# A minibinder against a phage integrase SAM-like domain

The surface this binder covers is a largely helical patch on a phage integrase SAM-like domain-containing protein from Chromohalobacter beijerinckii. Methionine, leucine, proline and tyrosine side chains give it a nonpolar middle, with polar and charged groups around the rim. A 63-residue minibinder lays its three-stranded sheet across it.

Target sequence: MYDVSFLELVSRYAADKHLRPKSVSTYTAVVRLFRRYLGHEAYPSMVTRPMVIEWRTSIIRTPARPDGITEASWNNYVRHLKALYNFGIKHQLIACSHNPFLEVSVKQPKAPKKSLQPLQR

Starting binder: MTEEEKRYYSEEIRKLYESKGIKVRRVIFLEHNGEELVFVFFDGGAKNYKLKDMKEEIKKFQQ

A model of the two together, with the target as the first chain:
């Protein structure tokens, strides 16, 4: 069973999906942010859902942390990392069978009530 | 590790870092490739350790 590094996972994913350079750059940047948070020696198979939630808690903008990232930015990080994990698990590049980025996105604030939608039932 | 052991070592790790003036946000235990590891989460990130090495640091601190 393999257990590739985060950067190798990006490299393998980019090659498999024939990603354009800008997309490779984006995946790489997101991975580097997460690696910096976890520590350089962390491998993808070490990551648990509680660790992901702790990362979310530490970086998302709140009144106590006004320089944190937006919920939209968090959801974008999750999208990229979820895709890498799905790929890594599918191709047996990660020594775990679960994706720790499942169901960790946050709901964005709703539009003001003056932007009404019809009720649907 | 049992949940009691996790609770015990989490508290001892918190005491160790608090003695150095460092706040611990969370402690997470896991096994990776047959090695028991512990991740200690701080305000700015995390550090991971072999559980046996952390146990030795706790032992030294308790003395």
């Amino acid at each position: 069973m393999y257990d590739v590094s985060f950067l190798e996972l990006v490299s393998r994913y980019a090659a498999d999906k024939h990603l354009r350079p800008k997309s490779v750059s984006t995946y790489t940047a997101v991975v580097r942010l997460f690696r910096r948070y976890l520590g350089h020696e962390a491998y993808p198979s070490m990551v648990t859902r509680p660790m992901v939630i702790e990362w979310r808690t530490s970086i998302i903008r709140t009144p106590a942390r006004p320089d944190g990232i937006t919920e939209a930015s968090w959801n974008n990080y999750v999208r990229h990392l979820k895709a890498l994990y799905n790929f890594g698990i599918k191709h047996q590049l990660i020594a775990c069978s679960h994706n720790p980025f499942l169901e960790v996105s946050v709901k964005q604030p709703k539009a003001p009530k003056k932007s009404l939608q019809p009720l649907q039932r | 590790m049992t949940e009691e052991e996790k609770r015990y070592y989490s508290e001892e790790i918190r005491k160790l870092y608090e003695s150095k003036g460092i706040k611990v946000r969370r402690v997470i235990f896991l096994e990776h490739n047959g090695e028991e590891l512990v991740f200690v989460f701080f305000d700015g990130g995390a550090k991971n350790y072999k559980l046996k090495d952390m146990k030795e640091e706790i032992k030294k601190f308790q003395q």

Every structure and outcome here is a computer prediction, and none has been measured.

At the start, the binder's first strand places Ile28 on target Pro50 and Met51, and Leu30 on target Met46 and Met51. At either end of that strand, Arg25 forms a salt bridge with target Glu54 and His32 hydrogen-bonds to target Ser45. The second strand supplies Phe39 and Phe41, and in the third, Ala46 makes a backbone-to-backbone hydrogen bond with target Tyr37.

Each mutant is built on the running best and compared with it. Changes always refer to the binder.

## The face of the binder's sheet

F41Y/G45N is expected to be a weaker binder than the starting design. Binder Phe41 lies against target Tyr37, Met51 and Glu54, while Gly45, in the third strand, only grazes Tyr37. The mutant has no reliable docked structure. A hydroxyl may be hard to accommodate in the ring's partly nonpolar seat, but the asparagine could also be responsible.

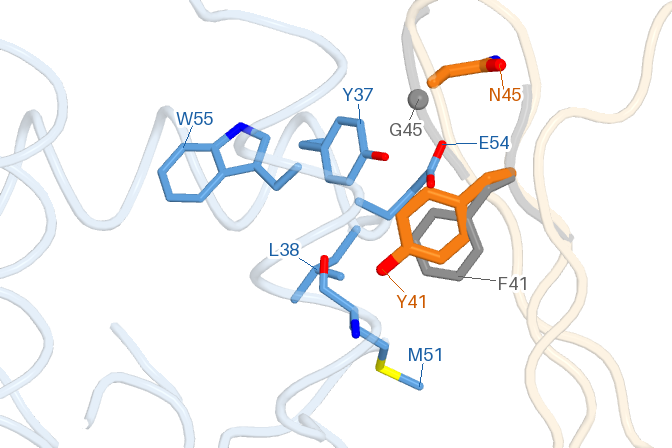
F41Y/G45N laid onto the earlier pose near target Tyr37, Met51 and Glu54, with old side chains in gray, new ones in orange and target residues in blue. In every panel, a dashed line is a polar contact in that particular model; the discussion ignores those that don't recur across predictions.

With H32D, computed binding goes down. Besides its hydrogen bond to target Ser45, the histidine rests against Ser45 and Met46, and without it the binder cannot be placed with confidence. Aspartate has no ring to offer the methionine, and it would bring negative charge close to target Asp3.

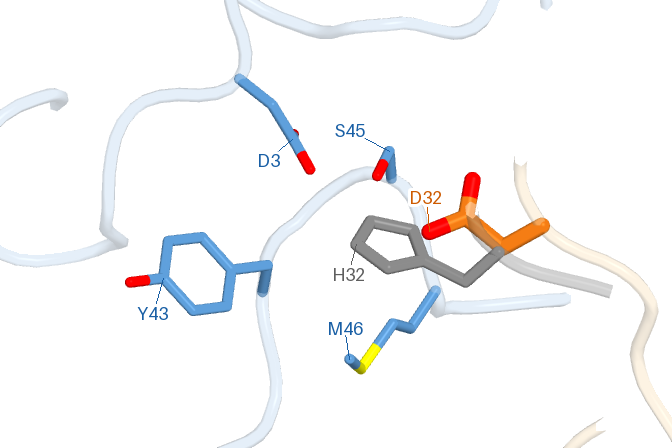
H32D laid onto the earlier pose, with target Asp3, Tyr43, Ser45 and Met46.

N33L/F39H makes the modelled interaction weaker. Binder Asn33 is a loop residue with no consistent partner at this stage, whereas Phe39 covers target Met46 and Met51. The mutant's position is uncertain. A smaller, polar ring between the methionines is the likelier cause, though the changes are not separated.

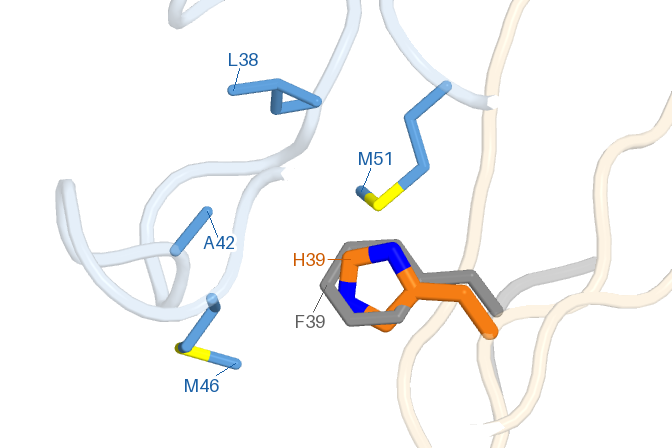
F39H beside target Leu38, Met46 and Met51.

Predicted affinity decreases for L30Y. Leucine sits against target Met46 and Met51, and tyrosine yields no trustworthy arrangement of the complex. Both side chains can suit methionine, so the difficulty may be shape: a broad, rigid ring has few ways to fit.

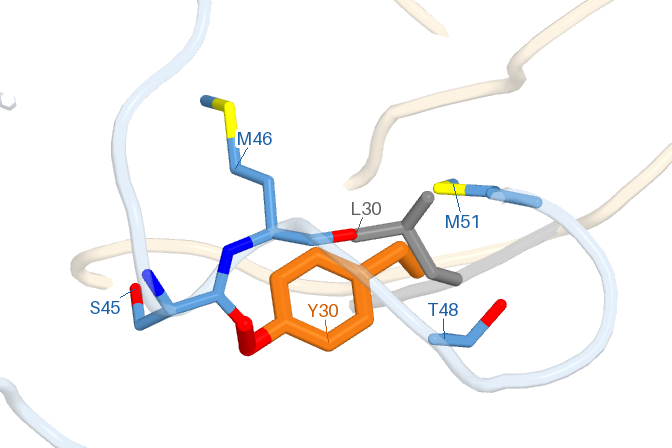
L30Y among target Ser45, Met46, Thr48 and Met51.

The predicted effect of R25A/F41V is negative. Alanine cannot keep the salt bridge from binder Arg25 to target Glu54, and valine offers much less surface than Phe41 to target Tyr37 and Met51. No dependable binding mode emerges, and either loss could account for that. The starting design remains the running best.

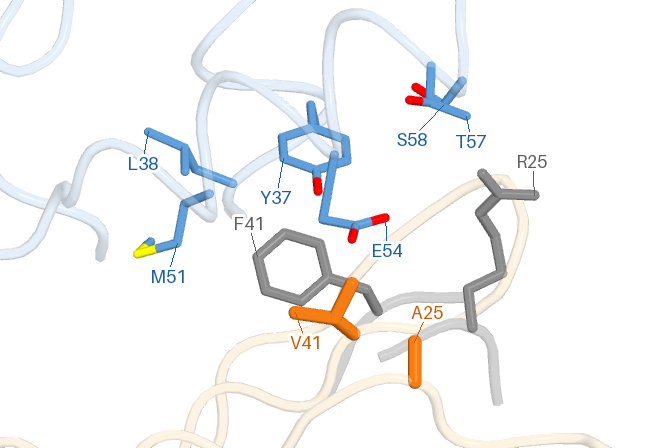
R25A/F41V with target Tyr37, Met51, Glu54 and Thr57.

## The ends and edges of the strands

H32Y/G45R is expected to be a much stronger binder, and it becomes the running best. Binder Tyr32 keeps the histidine's contact with target Met46, trades the hydrogen bond to Ser45 for one to Asp3, and lies against Asp3 and Tyr43. Binder Arg45, like the glycine before it, only brushes target Tyr37. Elsewhere, binder Asp43 gains a salt bridge with target Arg65, and binder Arg25 reaches target Thr57.

Tyrosine plausibly suits this mixed site because it offers a ring to the nonpolar neighbors and a hydroxyl to the polar ones. The contacts point toward it, but a contribution from the arginine cannot be excluded.

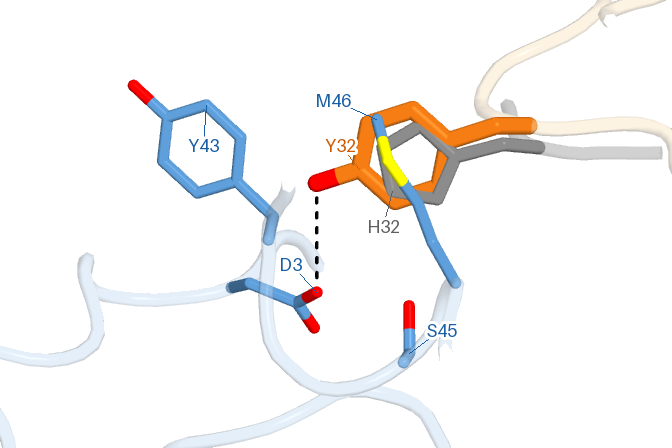
H32Y with target Asp3, Tyr43, Ser45 and Met46.

Computed binding goes up with R26I/L37R, and both changes are carried forward. Binder Ile26 leans on target Glu54, as the arginine did, and binder Arg37 takes over the leucine's contact with target Met46. Binder Arg25 shifts its packing from target Thr57 to Glu54. Isoleucine generally favors strands, and arginine can pack with the carbon stem of its side chain. Still, the partners are so similar that they do not explain the gain or assign it to either change.

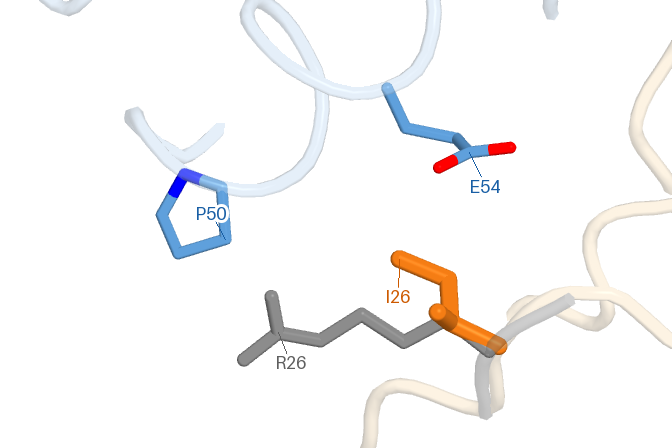
R26I next to target Pro50 and Glu54.

R45K leaves predicted affinity essentially unchanged, so the running best keeps its arginine. Both side chains are long and positive, and both merely skim target Tyr37. Nothing particular to arginine seems to be needed here.

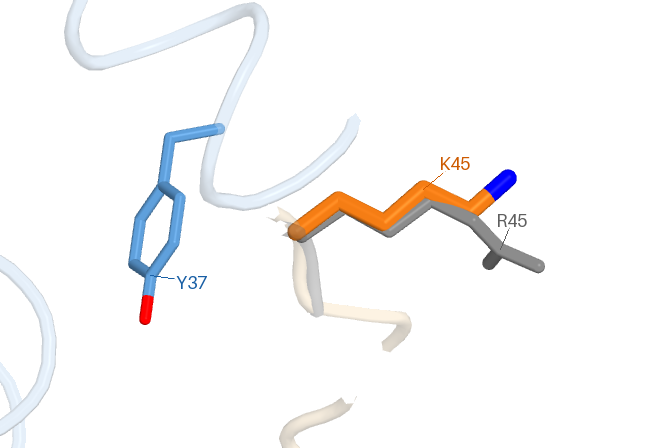
R45K near target Tyr37.

The modelled interaction gets much weaker with I26D. Binder Ile26 rests on target Glu54, but the mutant docks differently, with Asp26 forming a salt bridge to target Arg32. Arginine and isoleucine are both accommodated beside Glu54, so repulsion between carboxylates is a reasonable explanation for the move. A new salt bridge can be a sign that a binder has left its original pose.

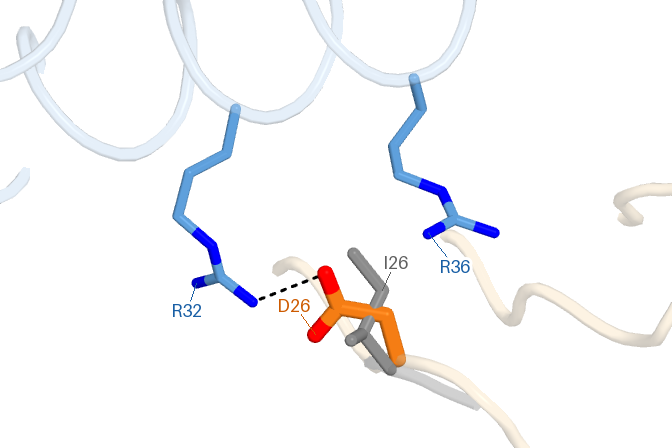
I26D with target Arg32 and Arg36, the old binder laid onto the new pose.

For N48Y, predicted affinity decreases. Binder Asn48, in the third strand, makes only glancing contact with target Glu41 and Ala42, whereas tyrosine settles against target Glu41 and Met46. Binder Phe41 also picks up target Leu38, and binder Tyr32 recovers a hydrogen bond to target Asp3 that has lapsed in the running best. These added contacts do not explain the decline, and they show that touching more of the target need not improve a prediction.

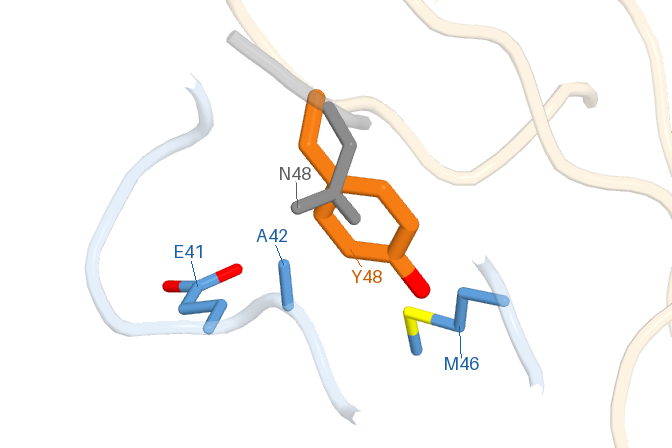
N48Y beside target Glu41, Ala42 and Met46.

## The first strand and its neighbors

Y32E sends computed binding sharply down. The tyrosine lies across target Asp3, Tyr43 and Met46, and the glutamate mutant finds no convincing place on the target. The direction matches H32D. Both acids remove a ring and put negative charge near Asp3, so either feature could be at work.

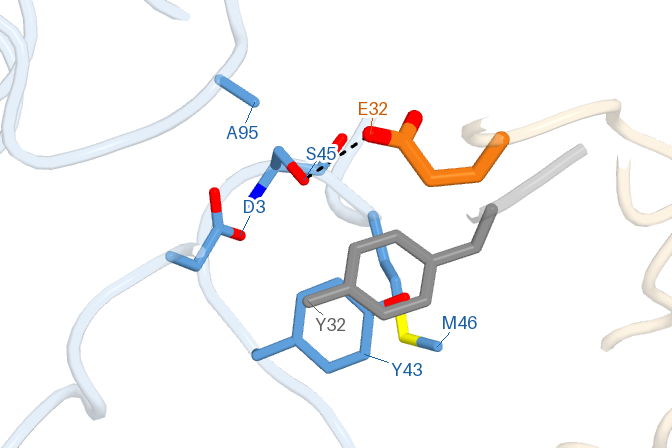
Y32E with target Asp3, Tyr43, Ser45 and Met46.

Y17F/I28S is expected to be a far weaker binder. Binder Tyr17 belongs to the helix and has no lasting contact with the target, while Ile28 covers target Pro50 and Met51. The docking becomes uncertain. Small, polar serine would leave that nonpolar surface poorly covered, although removing the tyrosine's hydroxyl could also affect the binder's own fold.

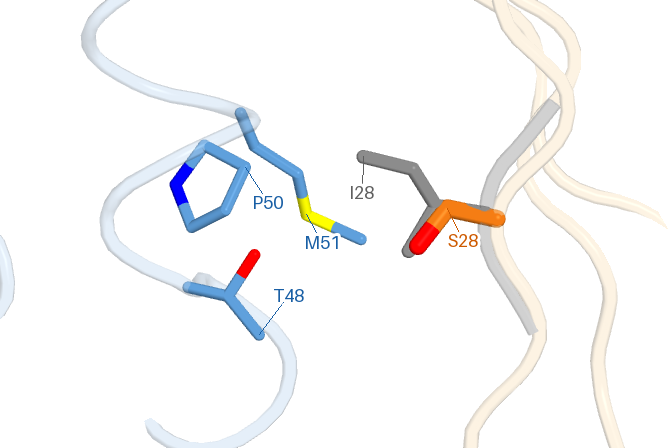
I28S near target Thr48, Pro50 and Met51.

The predicted effect of I28A/F39Y is strongly negative. Alanine shortens the side chain facing target Pro50 and Met51. Tyrosine adds a hydroxyl to binder Phe39, which in the running best meets target Leu38 as well as Met46 and Met51. Again the complex is not reliably defined. Lost nonpolar bulk and a buried polar group are both plausible costs, and this pair cannot distinguish them.

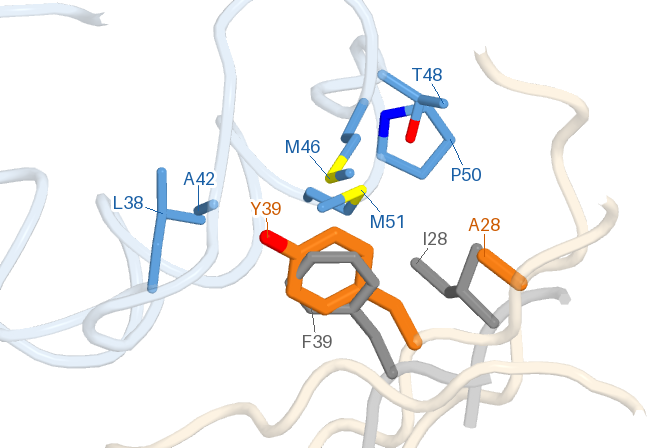
I28A/F39Y with target Leu38, Met46, Pro50 and Met51.

With Y32I/F41I, predicted affinity decreases steeply. The binder gives up the ring lying on target Asp3, Tyr43 and Met46 along with the ring lying on target Tyr37, Met51 and Glu54, and no credible pose remains. Isoleucine is hydrophobic but is shorter and lacks a flat face, which suggests that shape matters at one or both positions.

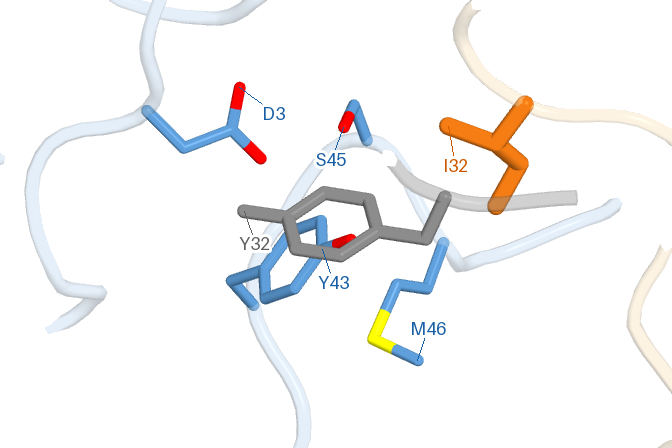
Y32I among target Asp3, Tyr43, Ser45 and Met46.

L30K makes the modelled interaction stronger and becomes the running best. Just before this change, binder Leu30 packs only against target Met46. Lysine keeps that contact and extends to target Thr48. Binder Tyr32 now hydrogen-bonds to the backbone of target Asp3, and binder Asn48 to the backbone of target Leu38, while binder Arg25 loses its packing on target Glu54 but keeps the salt bridge.

Position 30 appears to lie at the edge of the nonpolar patch, where a slender, flexible chain can cover methionine and leave its charged tip in water. That would also fit the earlier result with the bulkier, stiffer tyrosine.

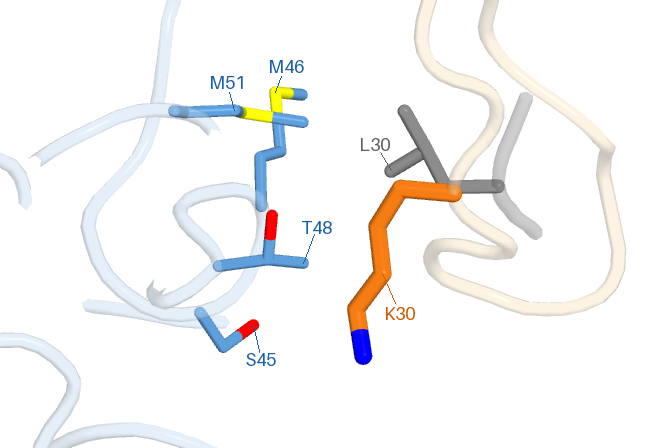
L30K with target Ser45, Met46, Thr48 and Met51.

## The binder's loops and second strand

Computed binding stays about level with N33F/R37M, and neither change is kept. Binder Asn33 by now touches target Tyr2, and phenylalanine extends this to target Met1 and Ala95. Binder Met37, however, has only slight contact with target Met46, where the arginine packs. Binder Tyr32 adds target Ser45 and moves its hydrogen bond from the backbone of Asp3 to the side chain. A gain and a loss may cancel, or neither change may matter much.

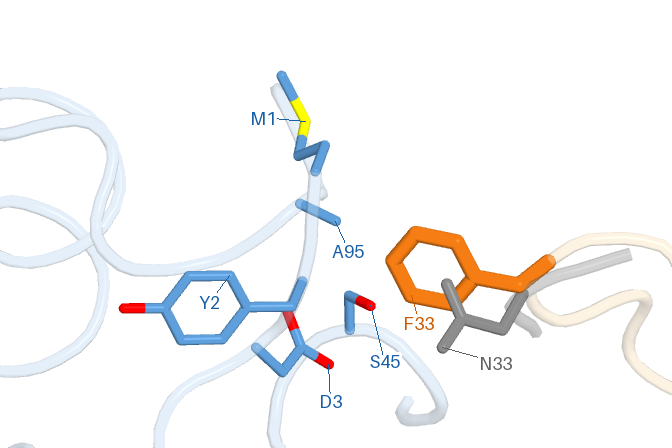
N33F near target Met1, Tyr2 and Ala95.

F39V/D43W is expected to be a much weaker binder. Valine shrinks the side chain covering target Leu38, Met46 and Met51, and tryptophan removes the charge that pairs the binder's loop with target Arg65. The mutant cannot be docked with any certainty, and either change could be the reason.

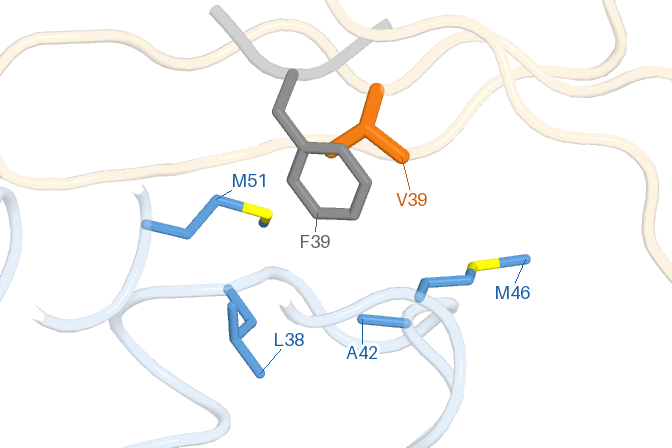
F39V with target Leu38, Met46 and Met51.

## The whole interface

The best design overall carries R26I/L30K/H32Y/L37R/G45R. Its interface is modelled with confidence, and it is expected to be a far stronger binder than the starting design.

Final binder: MTEEEKRYYSEEIRKLYESKGIKVRIVIFKEYNGEERVFVFFDGRAKNYKLKDMKEEIKKFQQ

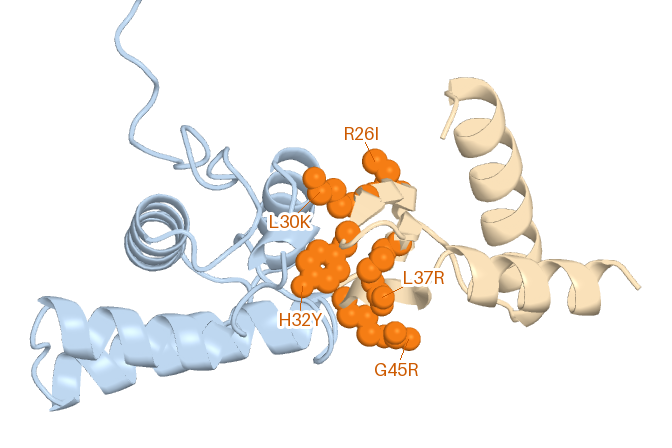
The final complex, with the target in pale blue, the binder in pale orange and the side chains that differ from the start as orange spheres.

The predictions favor a sheet that covers target Tyr37, Leu38, Met46, Pro50 and Met51 with substantial nonpolar side chains: isoleucine at binder position 28 and phenylalanine at 39 and 41. Every mutant that makes these smaller or more polar loses predicted affinity, though each carries another change, so the evidence is collective.

Around that center, they favor tyrosine at binder position 32, reaching target Asp3, Tyr43 and Met46, and a flexible lysine at 30, spanning target Met46 and Thr48. Binder Ile26 and Arg37 are favored as a pair, and position 45 takes arginine or lysine about equally. The best model also holds salt bridges from binder Arg25 to target Glu54 and from binder Asp43 to target Arg65, neither tested alone, while binder Ala46 and Asn48 hydrogen-bond to the target's backbone at Tyr37 and Leu38.

The predictions argue against acidic side chains at binder positions 26 and 32, which face the target's own acids, and against tyrosine at 30 or 48.